# Nanobody variants against a Thalassospira solute-binding protein

The target is a solute-binding protein family 3/N-terminal domain-containing protein from Thalassospira, possibly represented here by a single domain.

Target sequence: MAKVRPVPTPPVITATRRGPNAEKCTKLRASGAGGWEPVTYLDDRKVARGVGVDILQEFAGKNQLEAEIDLSIPWNRGILMLANGEIDVMAGAYFTLERDAKFLYSRPFASDDVMVFQNASHTFDVNEVRDLIHRRGARPQGGSYGDFLDHYATDYLDIIFSPTGNRILDLLINQRVDYVMLGRYDGLANIANDRIADQIHMVETPLVKNPVMFMFSRKSPCLELVPQLNHFIAELEKTGRLMEMTEIHLPTVP

Starting nanobody (VHH) sequence: QLQLVESGGGLVQAGGSLRLSCTASGFAEVMGWFRQGPGKEREFVASIYSNGISTNYADSVKGRFTISRDNAKNTLYLQMNSLKSEDTAVYYCAARTFEGGFGLTKDSRVDEWGKGTRVTVSS

In silico complex, binder last:
């Protein structure tokens, strides 16, 4: 009997070093990817930037903590340091069951989703990937949107892999294709940079959801603050500030 | 920590071919090649995702170079054909090991570099 795969539940937290013997949280030592706009990145002057950085800095300030953020650490080394308690948090990561067993996730603060973009004058309903069958599509060459979608596109979709990724929405405007697959942030940046918001429709339902979360070391003395961090993120979302913080880091023209 | 070791560089006549290899000590989501010619900035050459089919090439090498990878051996390849003198450079294996974002055409997205292998194309 096949069963529906259960929705992951938060792990039962075994507080091996929390309680009376835990060190006090006085610093948030963070790392993250150096090239993952808008989540975390190093700017041209090698200064740490991104939504993940901004959230941690503001949160640390509100809680009288020092935020030490170093995005120059290679990702795999950062993961090892996180596991060993040498840093407290990765300022952006996808969810996996393996990581959920080893680390503690926050609520999401970003959504690195794969979206469908259409010519605003020639929209059609898209609720799932099979709705793209019989349509002409394009997506950027050289990327991956995950094993399922990559294979589905190859096997069932009439889709081209465009080498002109930064101009790919021109294919929609010129009606060379019926849809374009892009990452949410890549598409929004293209729309803003080319000032074509009135000509492009982004389908509300993503093809792939990729929530992005803070990922904490279970050895961190700062674990007791994760509920407050989740509340802070929720307030940023509720008030619209999370969107504003994200937009700062998109390569957009006001 | 991911270690990247390149091999296969050398001296070759214009119009000739070389195959570069890069052995990684572990898995990387995206691997690629960058090169730095004499007096030039390091530039993107080619990249390939772990799926083995999502590739990207710089315009200057398209049609002449082929990138591939063998995930079972954690090895990246660059087959370079129809070599020109302007292909003379130190070629660096590169990896992006973090998830997120799309593409690997900027060295700012690289978080692991090899030490490089020299390719010299003579006329």
């Amino acid at each position: 009997m096949a069963k529906v795969r259960p929705v992951p539940t938060p792990p039962v937290i075994t507080a091996t070093r929390r309680g009376p013997n835990a060190e006090k949280c006085t610093k948030l030592r963070a790392s993250g990817a150096g090239g993952w706009e808008p989540v975390t990145y190093l700017d041209d002057r090698k200064v740490a930037r991104g939504v993940g950085v901004d959230i941690l800095q503001e949160f640390a300030g509100k809680n009288q903590l020092e935020a030490e953020i170093d995005l120059s650490i290679p990702w795999n080394r950062g993961i090892l340091m996180l596991a060993n308690g040498e840093i407290d948090v990765m300022a952006g990561a996808y969810f996996t069951l393996e990581r959920d067993a080893k680390f503690l996730y926050s609520r999401p603060f970003a959504s690195d989703d794969v979206m469908v973009f259409q010519n605003a004058s020639h929209t059609f309903d898209v609720n799932e990937v099979r709705d793209l069958i019989h349509r002409r599509g394009a997506r950027p060459q050289g990327g991956s949107y995950g094993d399922f979608l990559d294979h589905y596109a190859t096997d069932y979709l009439d889709i081209i892999f465009s080498p002109t990724g930064n101009r790919i929405l021109d294919l929609l405007i010129n009606q060379r294709v019926d849809y374009v697959m892009l990452g949410r942030y890549d598409g929004l940046a293209n729309i803003a940079n080319d000032r074509i918001a009135d000509q492009i429709h982004m389908v509300e339902t993503p093809l792939v959801k990729n929530p992005v979360m803070f990922m904490f070391s279970r050895k961190s003395p700062c674990l007791e603050l994760v509920p407050q961090l989740n509340h802070f993120i929720a307030e940023l979302e509720k008030t619209g500030r999370l969107m504003e913080m994200t937009e700062i880091h998109l390569p957009t023209v006001p | 920590q991911l270690q990247l070791v390149e091999s296969g560089g050398g001296l070759v006549q214009a119009g000739g071919s070389l195959r570069l290899s890069c052995t990684a000590s572990g898995f990387a989501e995206v691997m690629g090649w960058f090169r730095q010619g004499p007096g030039k900035e390091r530039e993107f050459v080619a990249s390939i995702y772990s799926n083995g089919i999502s590739t990207n090439y710089a315009d200057s090498v398209k049609g002449r170079f082929t990138i591939s990878r063998d995930n079972a051996k954690n090895t990246l390849y660059l087959q370079m054909n129809s070599l020109k003198s302007e292909d003379t450079a130190v070629y660096y294996c590169a990896a992006r090991t973090f998830e997120g974002g799309f593409g690997l055409t900027k060295d700012s997205r690289v978080d692991e570099w090899g030490k490089g292998t020299r390719v010299t194309v003579s006329s």

The site is made largely of loops and helices. On the target it includes the loops A33 to E37 and Q141 to Y145, the stretch P74 to N76, and surfaces around Y94, V114, D186 and the C-terminus. Residues are numbered sequentially along each chain, without an antibody numbering scheme.

All structures and outcomes are computed, and none has been confirmed by experiment. Each variant is compared with the reference, the best design up to that point, and every swap is in the binder.

## Binder CDR2 and CDR3

The first variant carries E99D, which shortens an acidic side chain in CDR3. The starting design cannot be placed reliably on the target, so the partners of E99 are unknown. The modelled interface after the swap is plausibly less stable, and E99 stays. Since the charge is unchanged, length or shape may matter here, although no contacts support that inference.

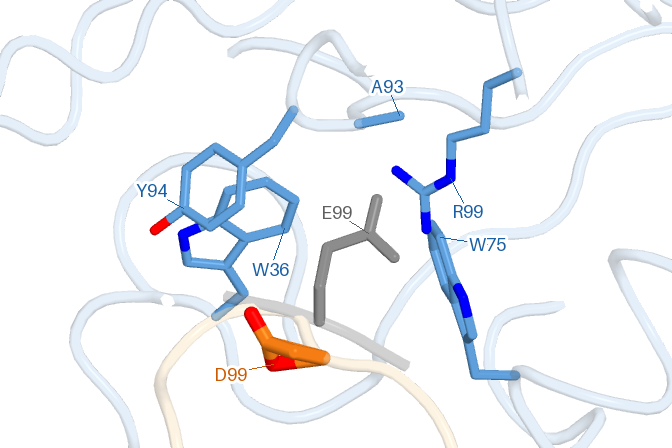
Binder swap E99D beside target W36, Y94 and R99, with the old side chain in gray, the new one in orange and target residues in blue. The close-ups each come from a single predicted structure, whose polar contacts are dashed; only those that persist from model to model count as bonds in the text.

S54T adds a methyl group in CDR2, while K106R exchanges one basic residue for another in CDR3. Neither original residue has assignable contacts. Predicted binding shows no real movement in either direction, and neither swap is kept. Both are conservative, and the binder's placement remains uncertain.

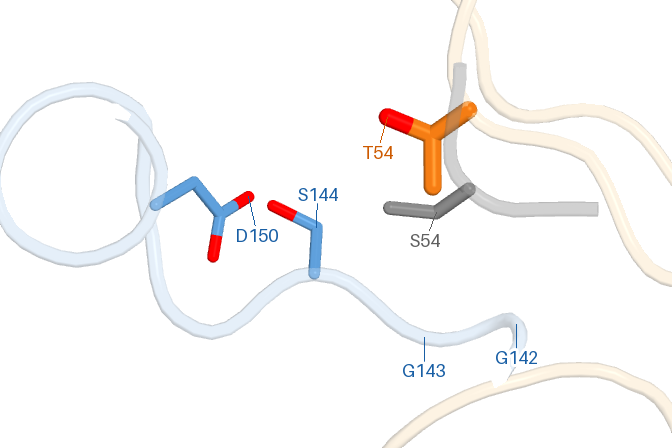
Binder swap S54T beside target G142, G143, S144 and D150.

T55L and G100S replace a small polar residue with a hydrophobic one and give a glycine a side chain, again at positions without known partners. With these swaps made, the reference is expected to remain the better binder. The variant has no reliable placement either, so the loss cannot be traced to a contact or to one swap.

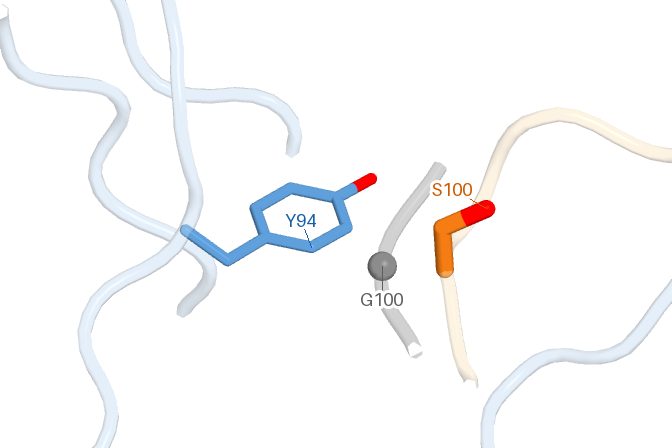
Binder swap G100S near target Y94, with the old binder overlaid on the new pose.

Y49W enlarges an aromatic residue at the edge of CDR2, and F98Y adds a hydroxyl to a CDR3 ring. What the original rings touch is unresolved. Predicted affinity goes up sharply, and this variant becomes the reference.

The binder now takes a defined position, with W49 against target G143 and S144. Binder Y98 lies among target A33, G35, W36 and W75 and hydrogen bonds to the G35 backbone. Glycine-rich loops expose their backbone to flat rings, and phenylalanine lacks the hydroxyl for such a bond. Either swap, or both, could account for the gain.

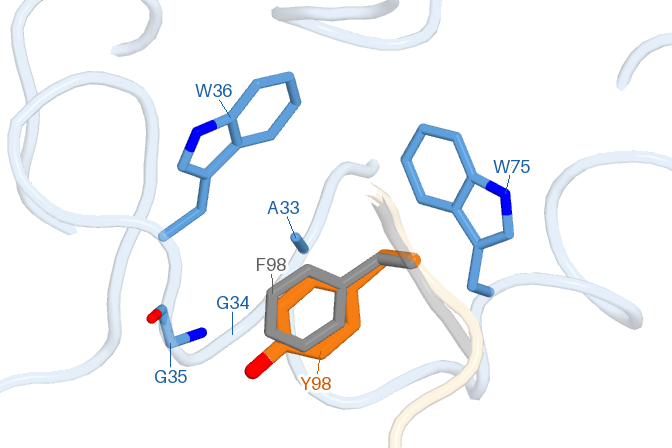
Binder swap F98Y among target A33, G34, G35, W36 and W75.

## Around target S144 and W75

N51P and S54I both alter CDR2. In the reference, N51 grazes target S144 and D150, and S54 hydrogen bonds to the backbone of target G143. The modelled interface is plausibly far less stable, and the pair is dropped. The binder no longer has a dependable placement. Proline may distort the loop, or isoleucine may cost a useful hydrogen bond, and this variant cannot separate the two.

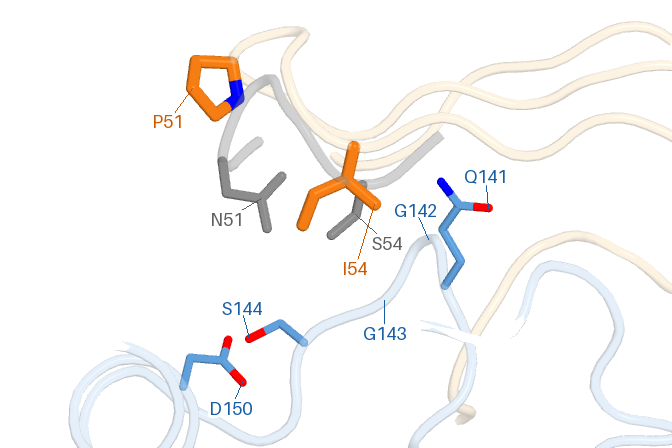
Binder swaps N51P and S54I beside target Q141 to S144 and D150.

N51M is combined with T97E. Binder N51 makes only slight contact with target S144 and D150, as T97 does with target W75 and N76. The direction of predicted binding is steeply downward, so the reference stands. No trustworthy contacts can be read from the variant. Both replacements are longer than the originals, so crowding at either position is one possible cause.

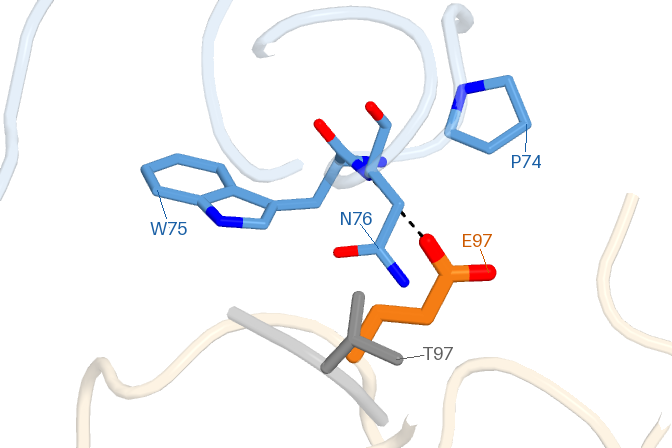
Binder swap T97E beside target P74, W75 and N76.

## The surface around target D186 and V114

W49Y restores the starting tyrosine, and F102R replaces a CDR3 ring with a positive side chain. Beforehand, W49 rests on target G143 and S144, and F102 on target D186. With both swaps in place, the reference is predicted to be outperformed, and the variant takes over that role.

Binder Y49 covers target G142 to S144. R102 forms a salt bridge with target D186 and leans on P251, while binder Y98 loses its packing against target W36. Pairing a carboxylate with arginine is an appealing explanation for the gain, but its effect is not separated from that of W49Y.

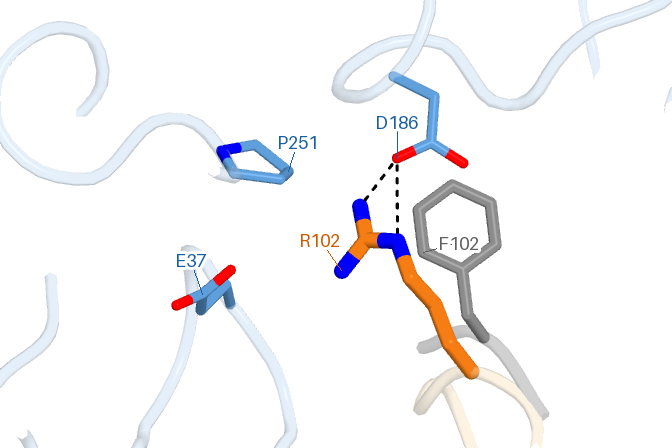
Binder swap F102R beside target E37, D186 and P251.

G101L puts a branched hydrophobic side chain on a glycine that only brushes target G35 and W36. Predicted affinity goes up, and the swap is carried forward. L101 settles against target D112, V114 and Y145, and its backbone hydrogen bonds to that of target S144. Binder Y98 regains target W36, while E99 loses its packing on target A93. The leucine probably helps by burying nonpolar surface that glycine cannot reach.

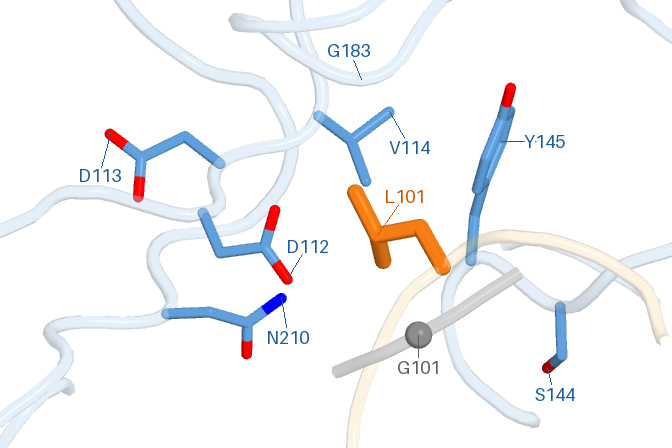
Binder swap G101L among target D112, V114, S144 and Y145, with the old binder overlaid on the new pose.

## Target N76, G35 and the C-terminus

T97H introduces an imidazole ring where threonine now sits against target N76. The modelled interface is plausibly much less stable, and T97 is retained. H97 contacts target W75 and N76 and hydrogen bonds to the latter, so the contacts do not explain the loss. Together with the earlier variant containing T97E, the result suggests that this position prefers a compact residue.

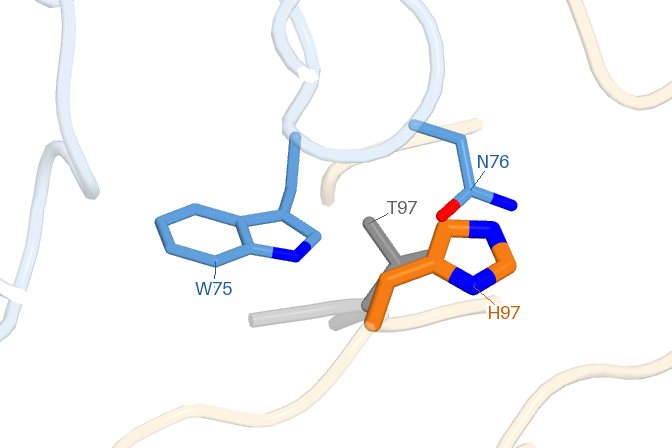
Binder swap T97H beside target W75 and N76.

S108L enlarges a serine that lightly touches target G34 and G35. Computed binding moves strongly downward, and the swap is discarded. The binder's position on the target becomes uncertain again. There may be too little room for leucine beside this target loop, or the serine may help shape CDR3.

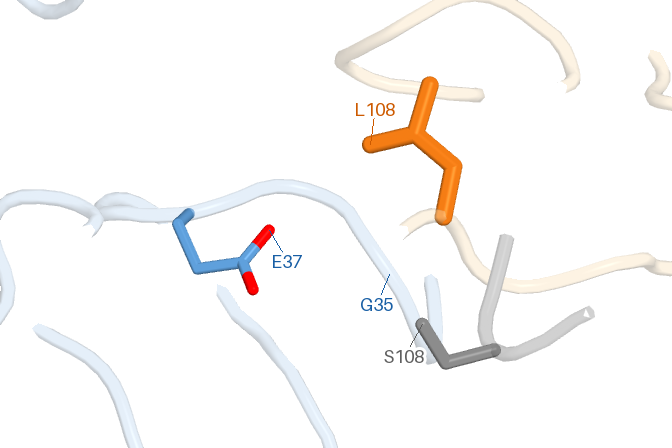
Binder swap S108L near target G35 and E37, with the variant overlaid on the earlier design's pose.

K106G removes a side chain that hydrogen bonds to the backbone of target V253. Against this variant, the reference is predicted to be the better binder, and K106 stays. G106 makes no lasting contact with the target. Binder L101 loses its backbone bond to target S144, and R102 loses a salt bridge that it makes in the reference with target E37. New hydrogen bonds, from binder T55 to target Q141 and from R102 to the target T252 backbone, apparently do not compensate. A long basic residue may tether this part of CDR3, which would also fit the neutral result of the pair containing K106R.

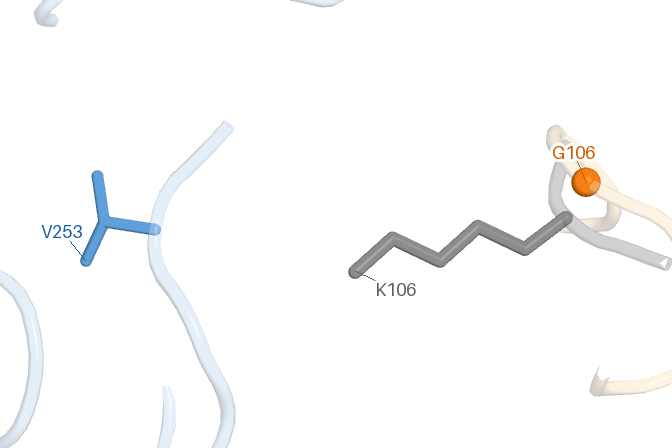
Binder swap K106G beside target V253.

## Target P74 and the loop around G142

N56T is paired with E112M. Binder N56 skims target Q141, G142 and T164, and binder E112 lies against target P74. Predicted affinity stays about the same, and the reference is unchanged. T56 still skims target Q141 and G142, and M112 keeps the P74 contact, which therefore may not require a charge. Elsewhere, binder T97 gains a hydrogen bond to the target N76 backbone, and binder E99 and D111 meet target A93 and P74 respectively, without evident benefit.

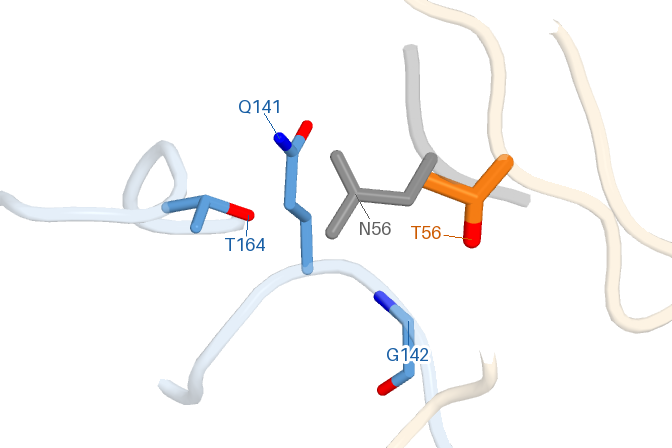
Binder swap N56T beside target Q141, G142 and T164.

S54I is now made alone, replacing the serine that hydrogen bonds to the target G143 backbone. The modelled interface is plausibly more stable, and this variant becomes the reference.

I54 spreads across target G142, G143, S144, D150 and F161, and binder N56 closes onto target Q141 and G142. This packing seems to outweigh the loss of the serine's bond, of the contact between binder E99 and target W75, and of the backbone bond between L101 and target S144. The result also points to proline as the likelier problem in the N51P and S54I pair, although the surrounding sequence has since changed.

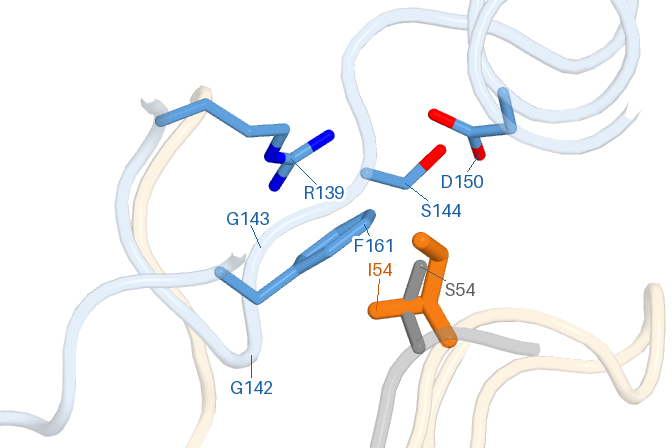
Binder swap S54I among target R139, G142 to S144, D150 and F161.

## CDR3 against target E37, Y94 and Y145

R102Y places an aromatic ring where arginine forms salt bridges with target E37 and D186 and lies against D186 and P251. The predicted direction for binding is downward, and R102 remains. Y102 touches target E37, D186 and P251 and hydrogen bonds to the E37 backbone, while binder R109 reaches target G35 and pairs with E37. A neutral ring thus fills the space, but this acidic patch appears to favor a positive charge at position 102 itself.

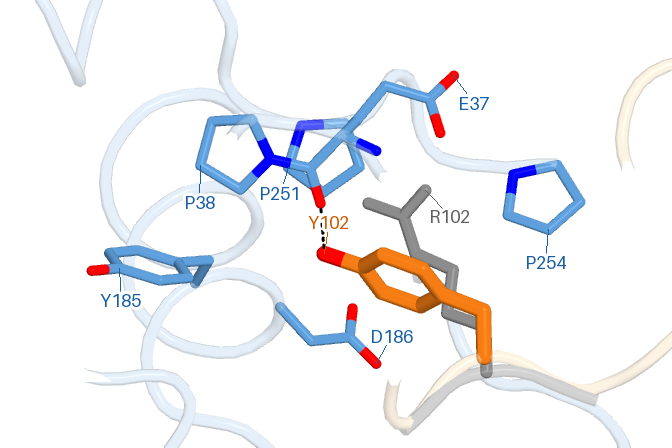
Binder swap R102Y among target E37, Y185, D186 and P251.

E99P comes with E112Y. Binder E99 lies against target W36 and Y94, hydrogen bonds to the Y94 backbone and forms a salt bridge with target R99. Binder E112 rests on target P74. With these swaps made, the reference is expected to be roughly matched, and neither is adopted.

P99 gives up the polar bonds but fits against target W36, W75 and Y94. Y112 keeps target P74 and adds packing and a hydrogen bond with N76. Binder T97 also bonds to the target N76 backbone, and D111 meets target P74. Either proline's packing substitutes for the glutamate's bonds, or gains around Y112 mask a loss.

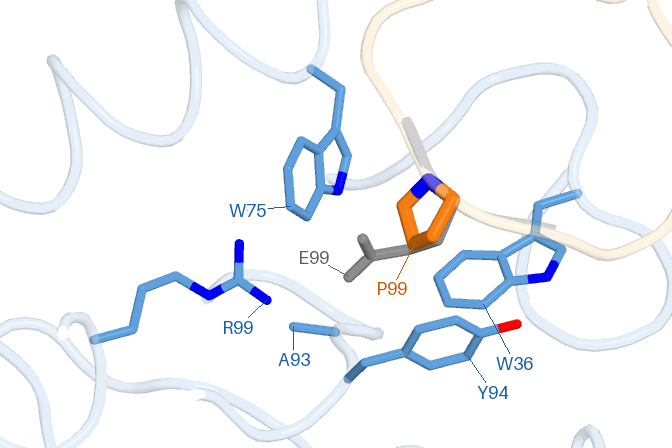
Binder swap E99P among target W36, W75, Y94 and R99.

E99Y alone exchanges the same glutamate, with its links to target W36, Y94 and R99, for an aromatic residue. Predicted affinity goes down by a wide margin, and E99 is kept. Y99 still touches target Y94, but it turns to S144 and G146 and hydrogen bonds to their backbones. The salt bridge disappears, binder Y98 loses its packing on target G35 and W36, and N56 loses that on target Q141. The ring may be too bulky to fit without disturbing its neighbor Y98.

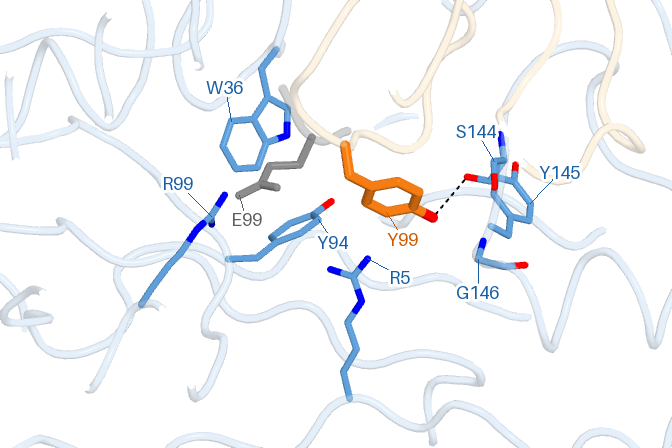
Binder swap E99Y among target W36, Y94, R99, S144 and G146.

Y49W is combined with L101M. Binder Y49 lies on target G143 and S144, and L101 on target D112, V114 and Y145. The modelled interface is plausibly as stable as before, and the reference stands. Both new residues keep those partners. W49 adds a hydrogen bond to the target G142 backbone, M101 restores the backbone bond with target S144, and binder E99 regains target W75. Covering these surfaces seems to matter more than the added bonds.

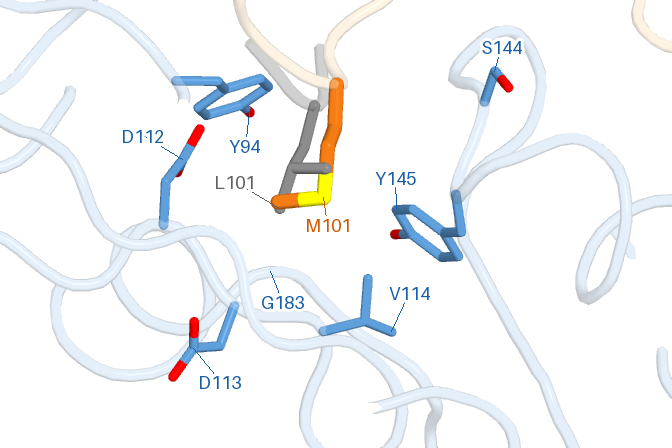
Binder swap L101M among target D112, V114, S144 and Y145.

## The interface as a whole

The highest-ranked design carries S54I, F98Y, G101L and F102R relative to the start. It is predicted to bind far better than the starting nanobody, and its interface is modelled with confidence.

Final sequence: QLQLVESGGGLVQAGGSLRLSCTASGFAEVMGWFRQGPGKEREFVASIYSNGIITNYADSVKGRFTISRDNAKNTLYLQMNSLKSEDTAVYYCAARTYEGLRGLTKDSRVDEWGKGTRVTVSS

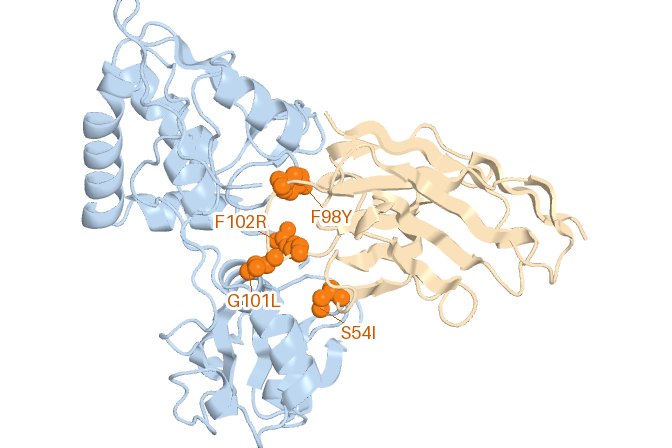
The whole final complex, with the target in pale blue, the binder in pale orange and side chains that differ from the start as orange spheres.

The predictions favor an interface carried by binder positions 98, 99, 101 and 102 in CDR3, supported by CDR2. The clearest preferences, each isolated by a single swap, are a hydrophobic side chain at 101 against target V114 and Y145, arginine at 102 between target E37 and D186, and isoleucine at 54 between the target's G142 to S144 loop and F161.

Tyrosine at 98 offers a ring to target W36 and W75 and a hydrogen bond to the G35 backbone, although it is never tested alone. Glutamate at 99 reaches target Y94 and R99, with proline tolerated alongside E112Y. Position 49 accepts tyrosine or tryptophan in the combinations tried, and lysine at 106 links CDR3 to the target's C-terminus. Binder positions 56 and 112 appear more permissive.

The predictions disfavor histidine at 97, leucine at 108, aspartate or tyrosine at 99, tyrosine at 102 and glycine at 106. Binder N51, which hydrogen bonds to target D150 in the final model, is probably best retained, though that evidence comes from paired swaps. A lightly contacting residue does not necessarily have room to grow, and added hydrogen bonds alone do not reliably raise predicted affinity for this target.